# Substitutions in a minibinder against a thioesterase domain-containing protein

The binder covers a two-part surface on its target, a thioesterase domain-containing protein: an exposed β-strand edge and a largely hydrophobic patch on the neighbouring helices. The 75-residue minibinder pairs its fourth strand with that edge and lays its helix across the patch. All structures and binding effects described here are computed, and none has been measured.

Target sequence: MGFSTLLCAMSKPLEIVAETETPDAGAAQARIGLDEFRELLDRLHPFAAVLGIEILDIGYGRATLRLPPSPANQRLGGIVAGPMLMGLADLALYAAVVGATGVAESVTASLTINFLRGAPAGGIIARARILKTGRMTAGEALLLPEGGGDPVAQVVSTWSVPRKSG

Starting binder sequence: GELELEVRGYIAKGTWERTEDGDDANYDVIIYDPDGNKISTVKMREPIDPDVSDEELSSRLLLIAELFIMFYIFQ

Backbone model:
């Protein structure tokens, strides 16, 4: 059982009004809207605002986020860029997981990021997608220079998604 | 290199290591809950300059551990 400051009562996973097993025969609609997700991050992940991460799109099991260029990154010569890009990837995958499941209490179980090349000047785009939903949800992401070019990082991740009481 | 960070009962234990050829650094961070159970892992590999110091790699490991434990706790 993990500790969560959001869920103090009963030790049960928080039940969100989302049906993770509801059949949706014709449409895969995101389980959270863009503005709702931004509000969620403002309450739960204030570091996203400090880093300047922008949420560009959330769909069912997918998300696109942006890390704008930062004077701190340029000044540090990349010393902070790795951890900031890891943070961008984790948040992009989180958005995709919530977009697929509606479960804000989802947490990272594993995340592996491989940096493939140096990040050029300018913004970095994270594109995340979920490969399999479930109590263990799997996803992947690419980090891409905004101006085009080859990926700067590849990411694979698994997430622990609490199920509602049943 | 290694470190340990505790936040609100959660522990992040991290290591860094240069690859054998010296061209990359590998970072590993494991998160433990207050009961001591391993609950999450993060791995990062990045190319490094040949002149990067151990102190700089340790600083990068600390930043990874700080960012990841905070994101994990509040997600």
């Amino acid at each position: 059982m993990g500790f969560s400051t959001l869920l103090c009562a009963m030790s049960k996973p928080l039940e969100i009004v989302a049906e993770t097993e509801t059949p949706d025969a014709g449409a895969a609609q995101a389980r959270i809207g863009l503005d709702e997700f931004r509000e969620l991050l403002d309450r739960l992940h204030p570091f996203a605002a400090v880093l300047g991460i922008e949420i560009l799109d959330i769909g069912y099991g997918r998300a696109t986020l942006r890390l704008p260029p930062s004077p701190a990154n340029q000044r540090l010569g990349g010393i902070v860029a790795g951890p900031m890009l890891m943070g961008l990837a984790d948040l992009a995958l989180y958005a995709a997981v919530v977009g697929a499941t509606g479960v804000a209490e989802s947490v990272t179980a594993s995340l592996t990021i491989n940096f493939l090349r140096g990040a050029p000047a300018g913004g970095i785009i994270a594109r995340a997608r979920i490969l399999k939903t479930g109590r263990m949800t799997a996803g992947e992401a690419l980090l891409l220079p905004e101006g085009g070019g080859d990926p700067v990082a590849q990411v694979v991740s698994t997430w622990s998604v609490p199920r509602k009481s049943g | 290199g290694e470190l340990e960070l505790e936040v609100r009962g959660y522990i992040a234990k991290g290591t860094w290591e240069r690859t054998e050829d010296g061209d990359d650094a590998n970072y590993d961070v494991i998160i433990y809950d207050p009961d001591g159970n391993k609950i999450s892992t993060v791995k990062m590999r990045e190319p490094i300059d040949p002149d990067v110091s151990d102190e700089e790699l340790s600083s990068r490991l600390l930043l990874i551990a700080e960012l990841f434990i905070m994101f994990y706790i509040f997600q």

Each design is made from, and compared with, the baseline: the best design up to that point, initially the starting binder. Substitutions are always in the binder.

Design 1. Thr41 to Ile, together with Phe74 to Val, is expected to reduce affinity. In the baseline, Thr41 on the pairing strand forms backbone hydrogen bonds with target Ala109 and Leu111, while Phe74 at the end of the helix grazes target Leu44 and His45. The variant cannot be placed reliably on the target, so its contacts are unknown and neither substitution can be blamed alone. Both are dropped.

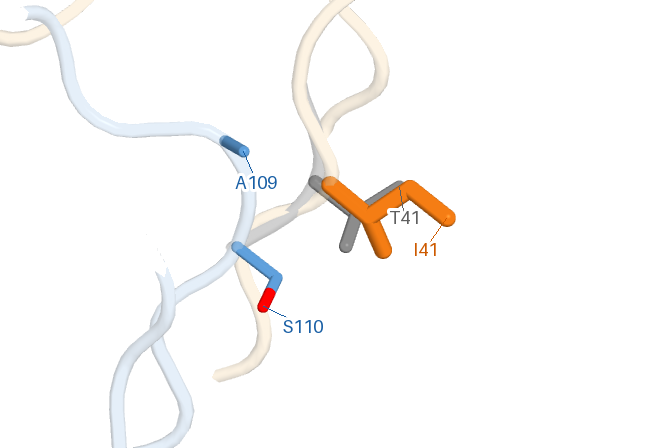
Thr41 to Ile beside target Ala109 and Ser110, with the old side chain in gray, the new one in orange and target residues in blue. Only one of the repeated predictions is pictured each time, with dashes for its possible hydrogen bonds; the text counts only contacts that most of the models share.

Design 2. Lys43 to Tyr leaves predicted affinity about the same, and the baseline stands. Either residue at this strand position lies against target Thr112 and bonds to target Leu111 and Ile113. Those hydrogen bonds join backbone to backbone, so quite different side chains can support them.

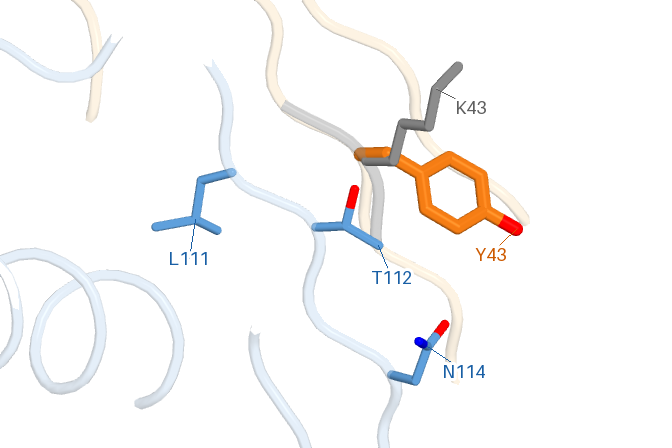
Lys43 to Tyr, with target Leu111, Thr112 and Asn114.

Design 3. With Lys43 to His, the binder is predicted to bind more tightly, and this design becomes the baseline. Histidine keeps the same backbone bonds and the contact with target Thr112. Its compact ring may suit the site better than lysine or tyrosine does, but the contacts do not distinguish them.

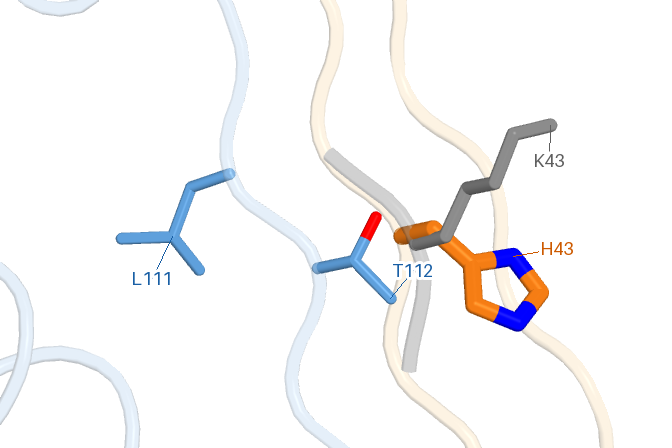
Lys43 to His, with target Leu111 and Thr112.

Design 4. The predicted effect of Arg45 to Val is negative, so arginine stays. This strand position still pairs with the backbone of target Ile113 and Phe115, but binder Val42 loses contact with target Met86. Valine generally favors strands, which suggests that strand preference alone is not enough here.

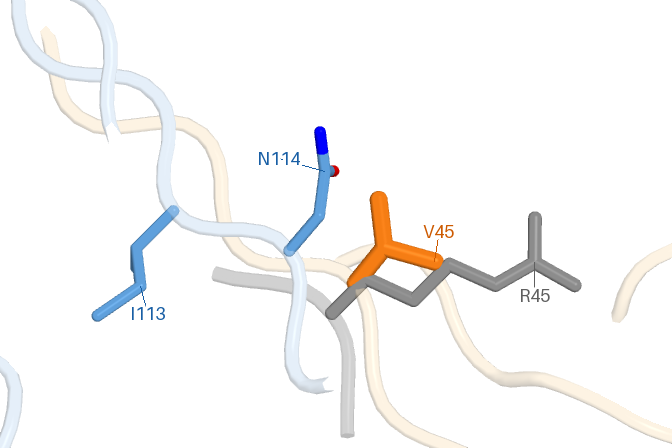
Arg45 to Val, with target Ile113 and Asn114.

Design 5. Arg45 to Leu is expected to reduce affinity and is set aside. Leucine preserves the backbone pairing and adds a contact with target Asn114. That contact apparently fails to replace what arginine offers, possibly its length or charge.

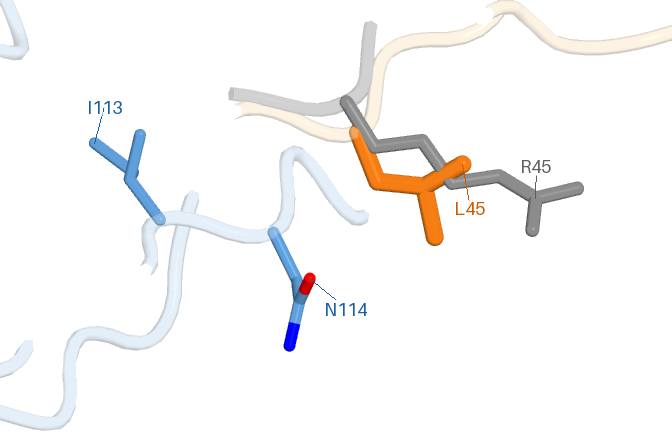
Arg45 to Leu, with target Ile113 and Asn114.

Design 6. Leu67 to Ile is expected to enhance affinity and is carried forward. From the helix, leucine rests on target Pro83, whereas isoleucine also reaches target Phe47 and Met86. Binder Val42 gains a contact with target Leu111 as well. The two side chains are the same size, so the benefit probably comes from a shape that better fits the hydrophobic patch.

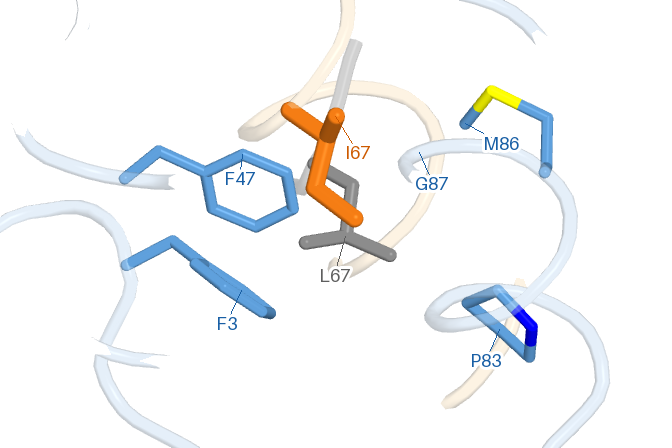
Leu67 to Ile among target Phe47, Pro83, Met86 and Gly87.

Design 7. Combining Leu63 to Met with Gln75 to Glu makes little difference to predicted binding, and neither is kept. On the helix, Met63 retains target Pro83 and adds target Val80. The terminal residue exchanges faint contacts with target Tyr94, Ala104, Ser106 and Val107 for packing against target Glu105, while binder Phe74 settles against target Leu44. Repulsion between the glutamates could offset the added packing, or both substitutions could be neutral.

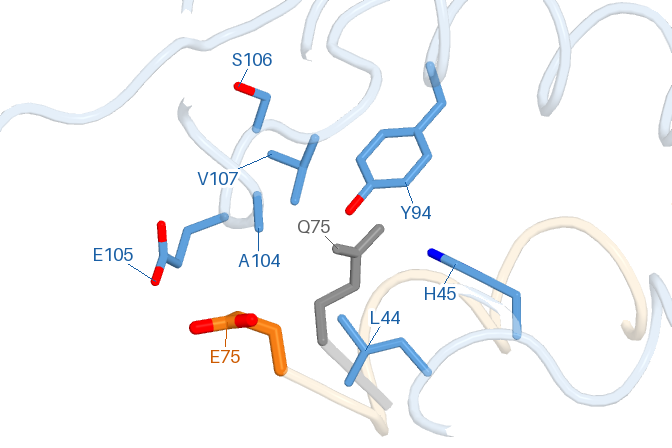
Gln75 to Glu, with target Tyr94, Ala104, Glu105, Ser106 and Val107.

Design 8. When Arg45 to Val is made on the baseline containing Ile67, the binder is predicted to bind much more weakly. The backbone bonds to target Ile113 and Phe115 persist, but binder Val42 again loses a contact, now with target Leu111. Valine may subtly alter how the strand sits. Arginine is retained.

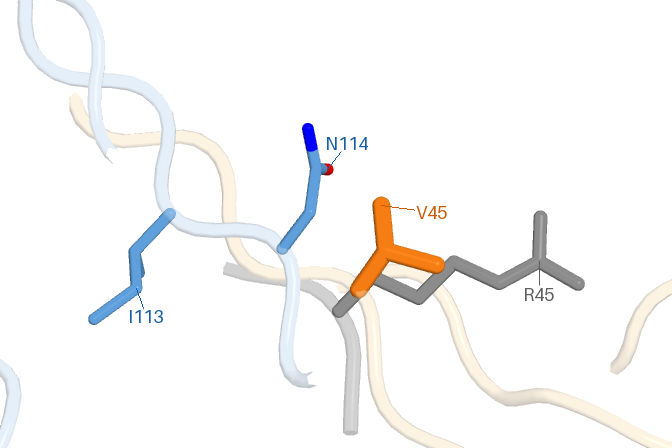
Arg45 to Val, next to target Ile113 and Asn114.

Design 9. Phe74 to Ala has a negative predicted effect and is not adopted. Phenylalanine only brushes target Leu44, and alanine likewise skims target Leu44 and His45. Elsewhere, target Met86 gains binder Met44 and Phe68 but loses Ile67; binder Phe71 gains target Leu91, and binder Val42 loses target Leu111. The ring may help position the helix, though these mixed changes give no clear explanation.

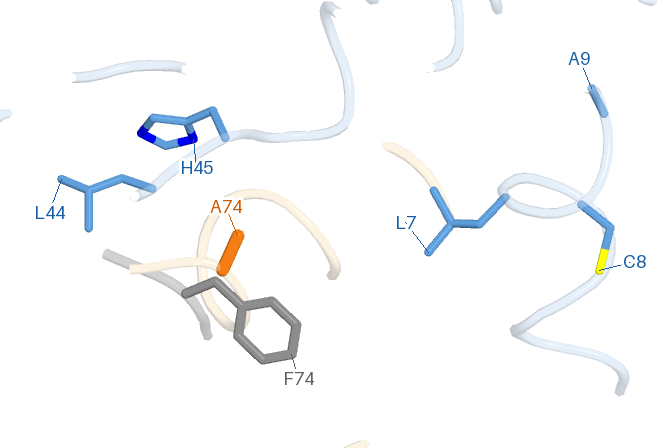
Phe74 to Ala, with target Leu7, Cys8, Ala9, Leu44 and His45.

Design 10. Arg60 to Thr is expected to reduce affinity, leaving the baseline unchanged. Threonine sits against target Pro83, which arginine hardly reaches, but binder Val42 parts from target Leu111. Threonine's lower preference for helices may outweigh the closer local contact.

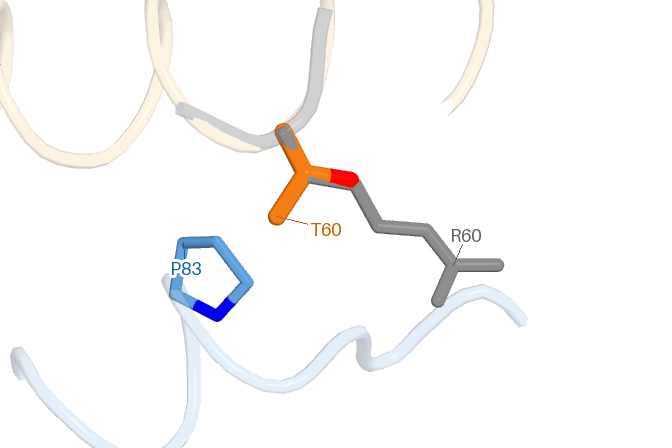
Arg60 to Thr, with target Pro83.

Design 11. Val42 to Leu and Phe71 to Leu together have a positive predicted effect, and both enter the baseline. On the strand, Leu42 keeps the contacts with target Met86 and Leu111. On the helix, Leu71 keeps target Phe47 and Asp90 and adds Gly87. Binder Phe68 also gains target Met86, binder Phe74 forms a backbone hydrogen bond to target His45, and binder Gln75 meets target Trp159. The helix seems to seat more closely, but the credit cannot be divided between the substitutions.

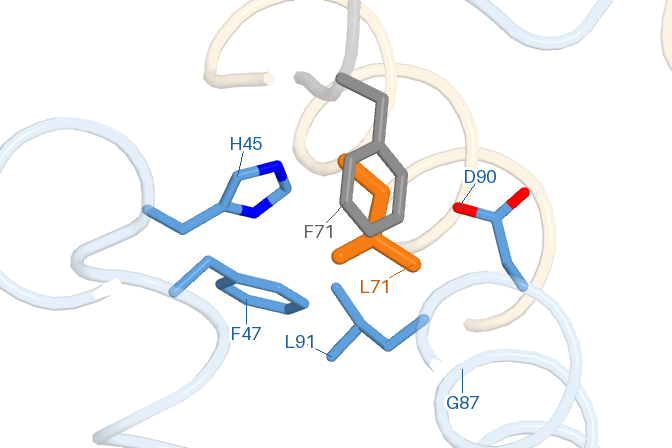
Phe71 to Leu among target His45, Phe47, Gly87, Asp90 and Leu91.

Design 12. A binder carrying Glu46 to Leu is predicted to bind far more weakly, so glutamate remains. Leucine at this strand position keeps target Phe115 and adds Gly82, and binder Met44, Arg60 and Leu63 gain contacts too. However, binder Pro47 comes away from target Phe115. That loss, or removal of the negative charge, may cost more than the extra packing returns.

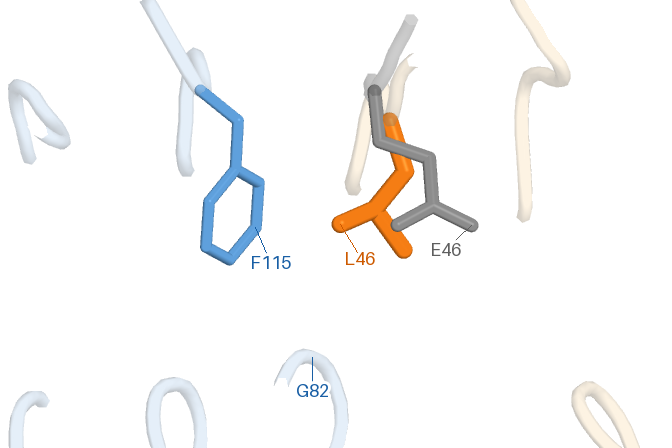
Glu46 to Leu, with target Gly82 and Phe115.

Design 13. For Met44 to Phe, the predicted effect is strongly negative, and the baseline holds. Methionine extends from the strand to target Gly82 and Phe115, and phenylalanine additionally touches target Pro83 and Met86. Meanwhile, binder Phe68 loses target Thr108, and binder Gln75 loses a hydrogen bond to target Asp90. The rigid ring may act as a wedge where flexible methionine can adapt.

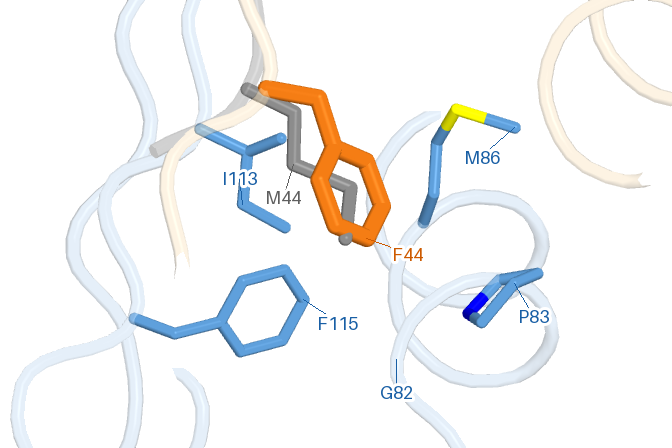
Met44 to Phe among target Gly82, Pro83, Met86, Ile113 and Phe115.

Design 14. Arg45 to Ile is expected to reduce affinity and is discarded. Backbone pairing with target Ile113 and Phe115 survives, and binder Met44 gains target Met86, so the contacts do not explain the decline. With valine, leucine and isoleucine all falling short, this position seems to prefer a long or charged side chain to an aliphatic one.

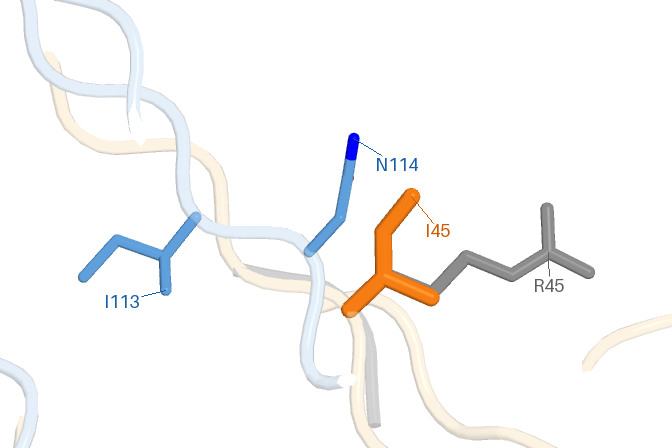
Arg45 to Ile, with target Ile113 and Asn114.

Design 15. Ile64 to Ala is expected to enhance affinity greatly and joins the baseline. Both residues touch target Pro83 from the helix. With alanine, binder Met44 trades target Gly82 for Met86 and binder Arg60 meets target Arg75, although binder Gln75 loses its packing against target His45 and its hydrogen bond to target Asp90. Alanine is small and favors helices, so it may relieve crowding or stabilize the helix.

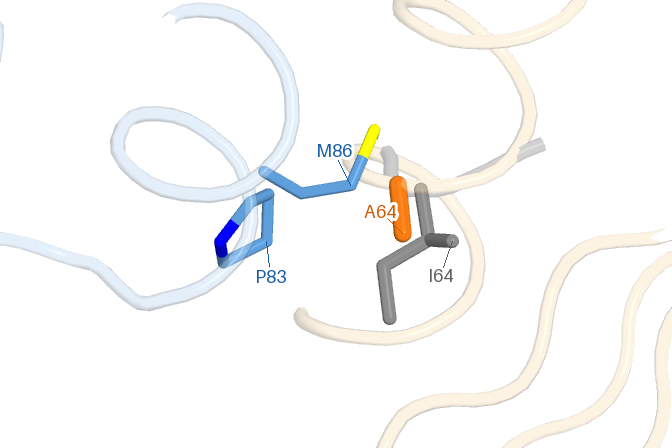
Ile64 to Ala, with target Pro83 and Met86.

Design 15 is the best overall and is predicted to bind much more tightly than the starting binder, with a confidently modelled interface. It carries Val42 to Leu, Lys43 to His, Ile64 to Ala, Leu67 to Ile and Phe71 to Leu.

Final binder sequence: GELELEVRGYIAKGTWERTEDGDDANYDVIIYDPDGNKISTLHMREPIDPDVSDEELSSRLLLAAEIFIMLYIFQ

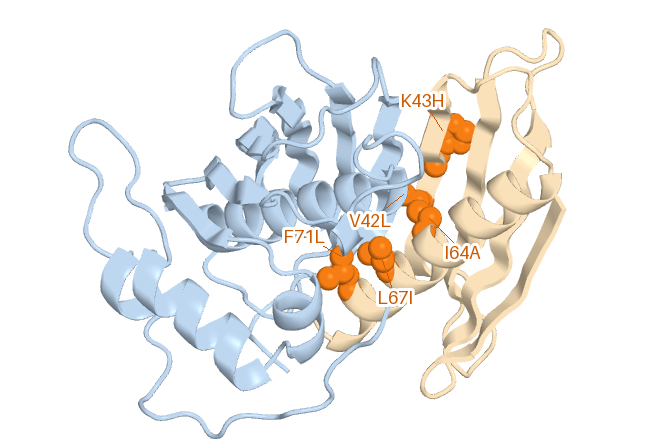
The final complex, with the target in pale blue, the binder in pale orange and side chains that differ from the start as orange spheres.

Against this target, the predictions favor a strand whose backbone, at binder positions 41, 43 and 45, pairs with the target edge from Ala109 to Phe115. Along that strand they prefer histidine at 43, flexible methionine at 44, arginine at 45 and glutamate at 46, which forms a salt bridge with target Arg75 in the final model. On the binder helix they favor a small residue at 64 against target Pro83, and isoleucine at 67 among target Phe47, Pro83, Met84 and Met86. Leucines at binder positions 42 and 71 are favored as a pair.

The predictions argue against aliphatic replacements at binder positions 45 and 46, phenylalanine at 44, threonine at 60 and trimming Phe74 to alanine. Several of these add contacts yet weaken predicted binding, so the fit of a side chain appears to matter more than added hydrophobic bulk.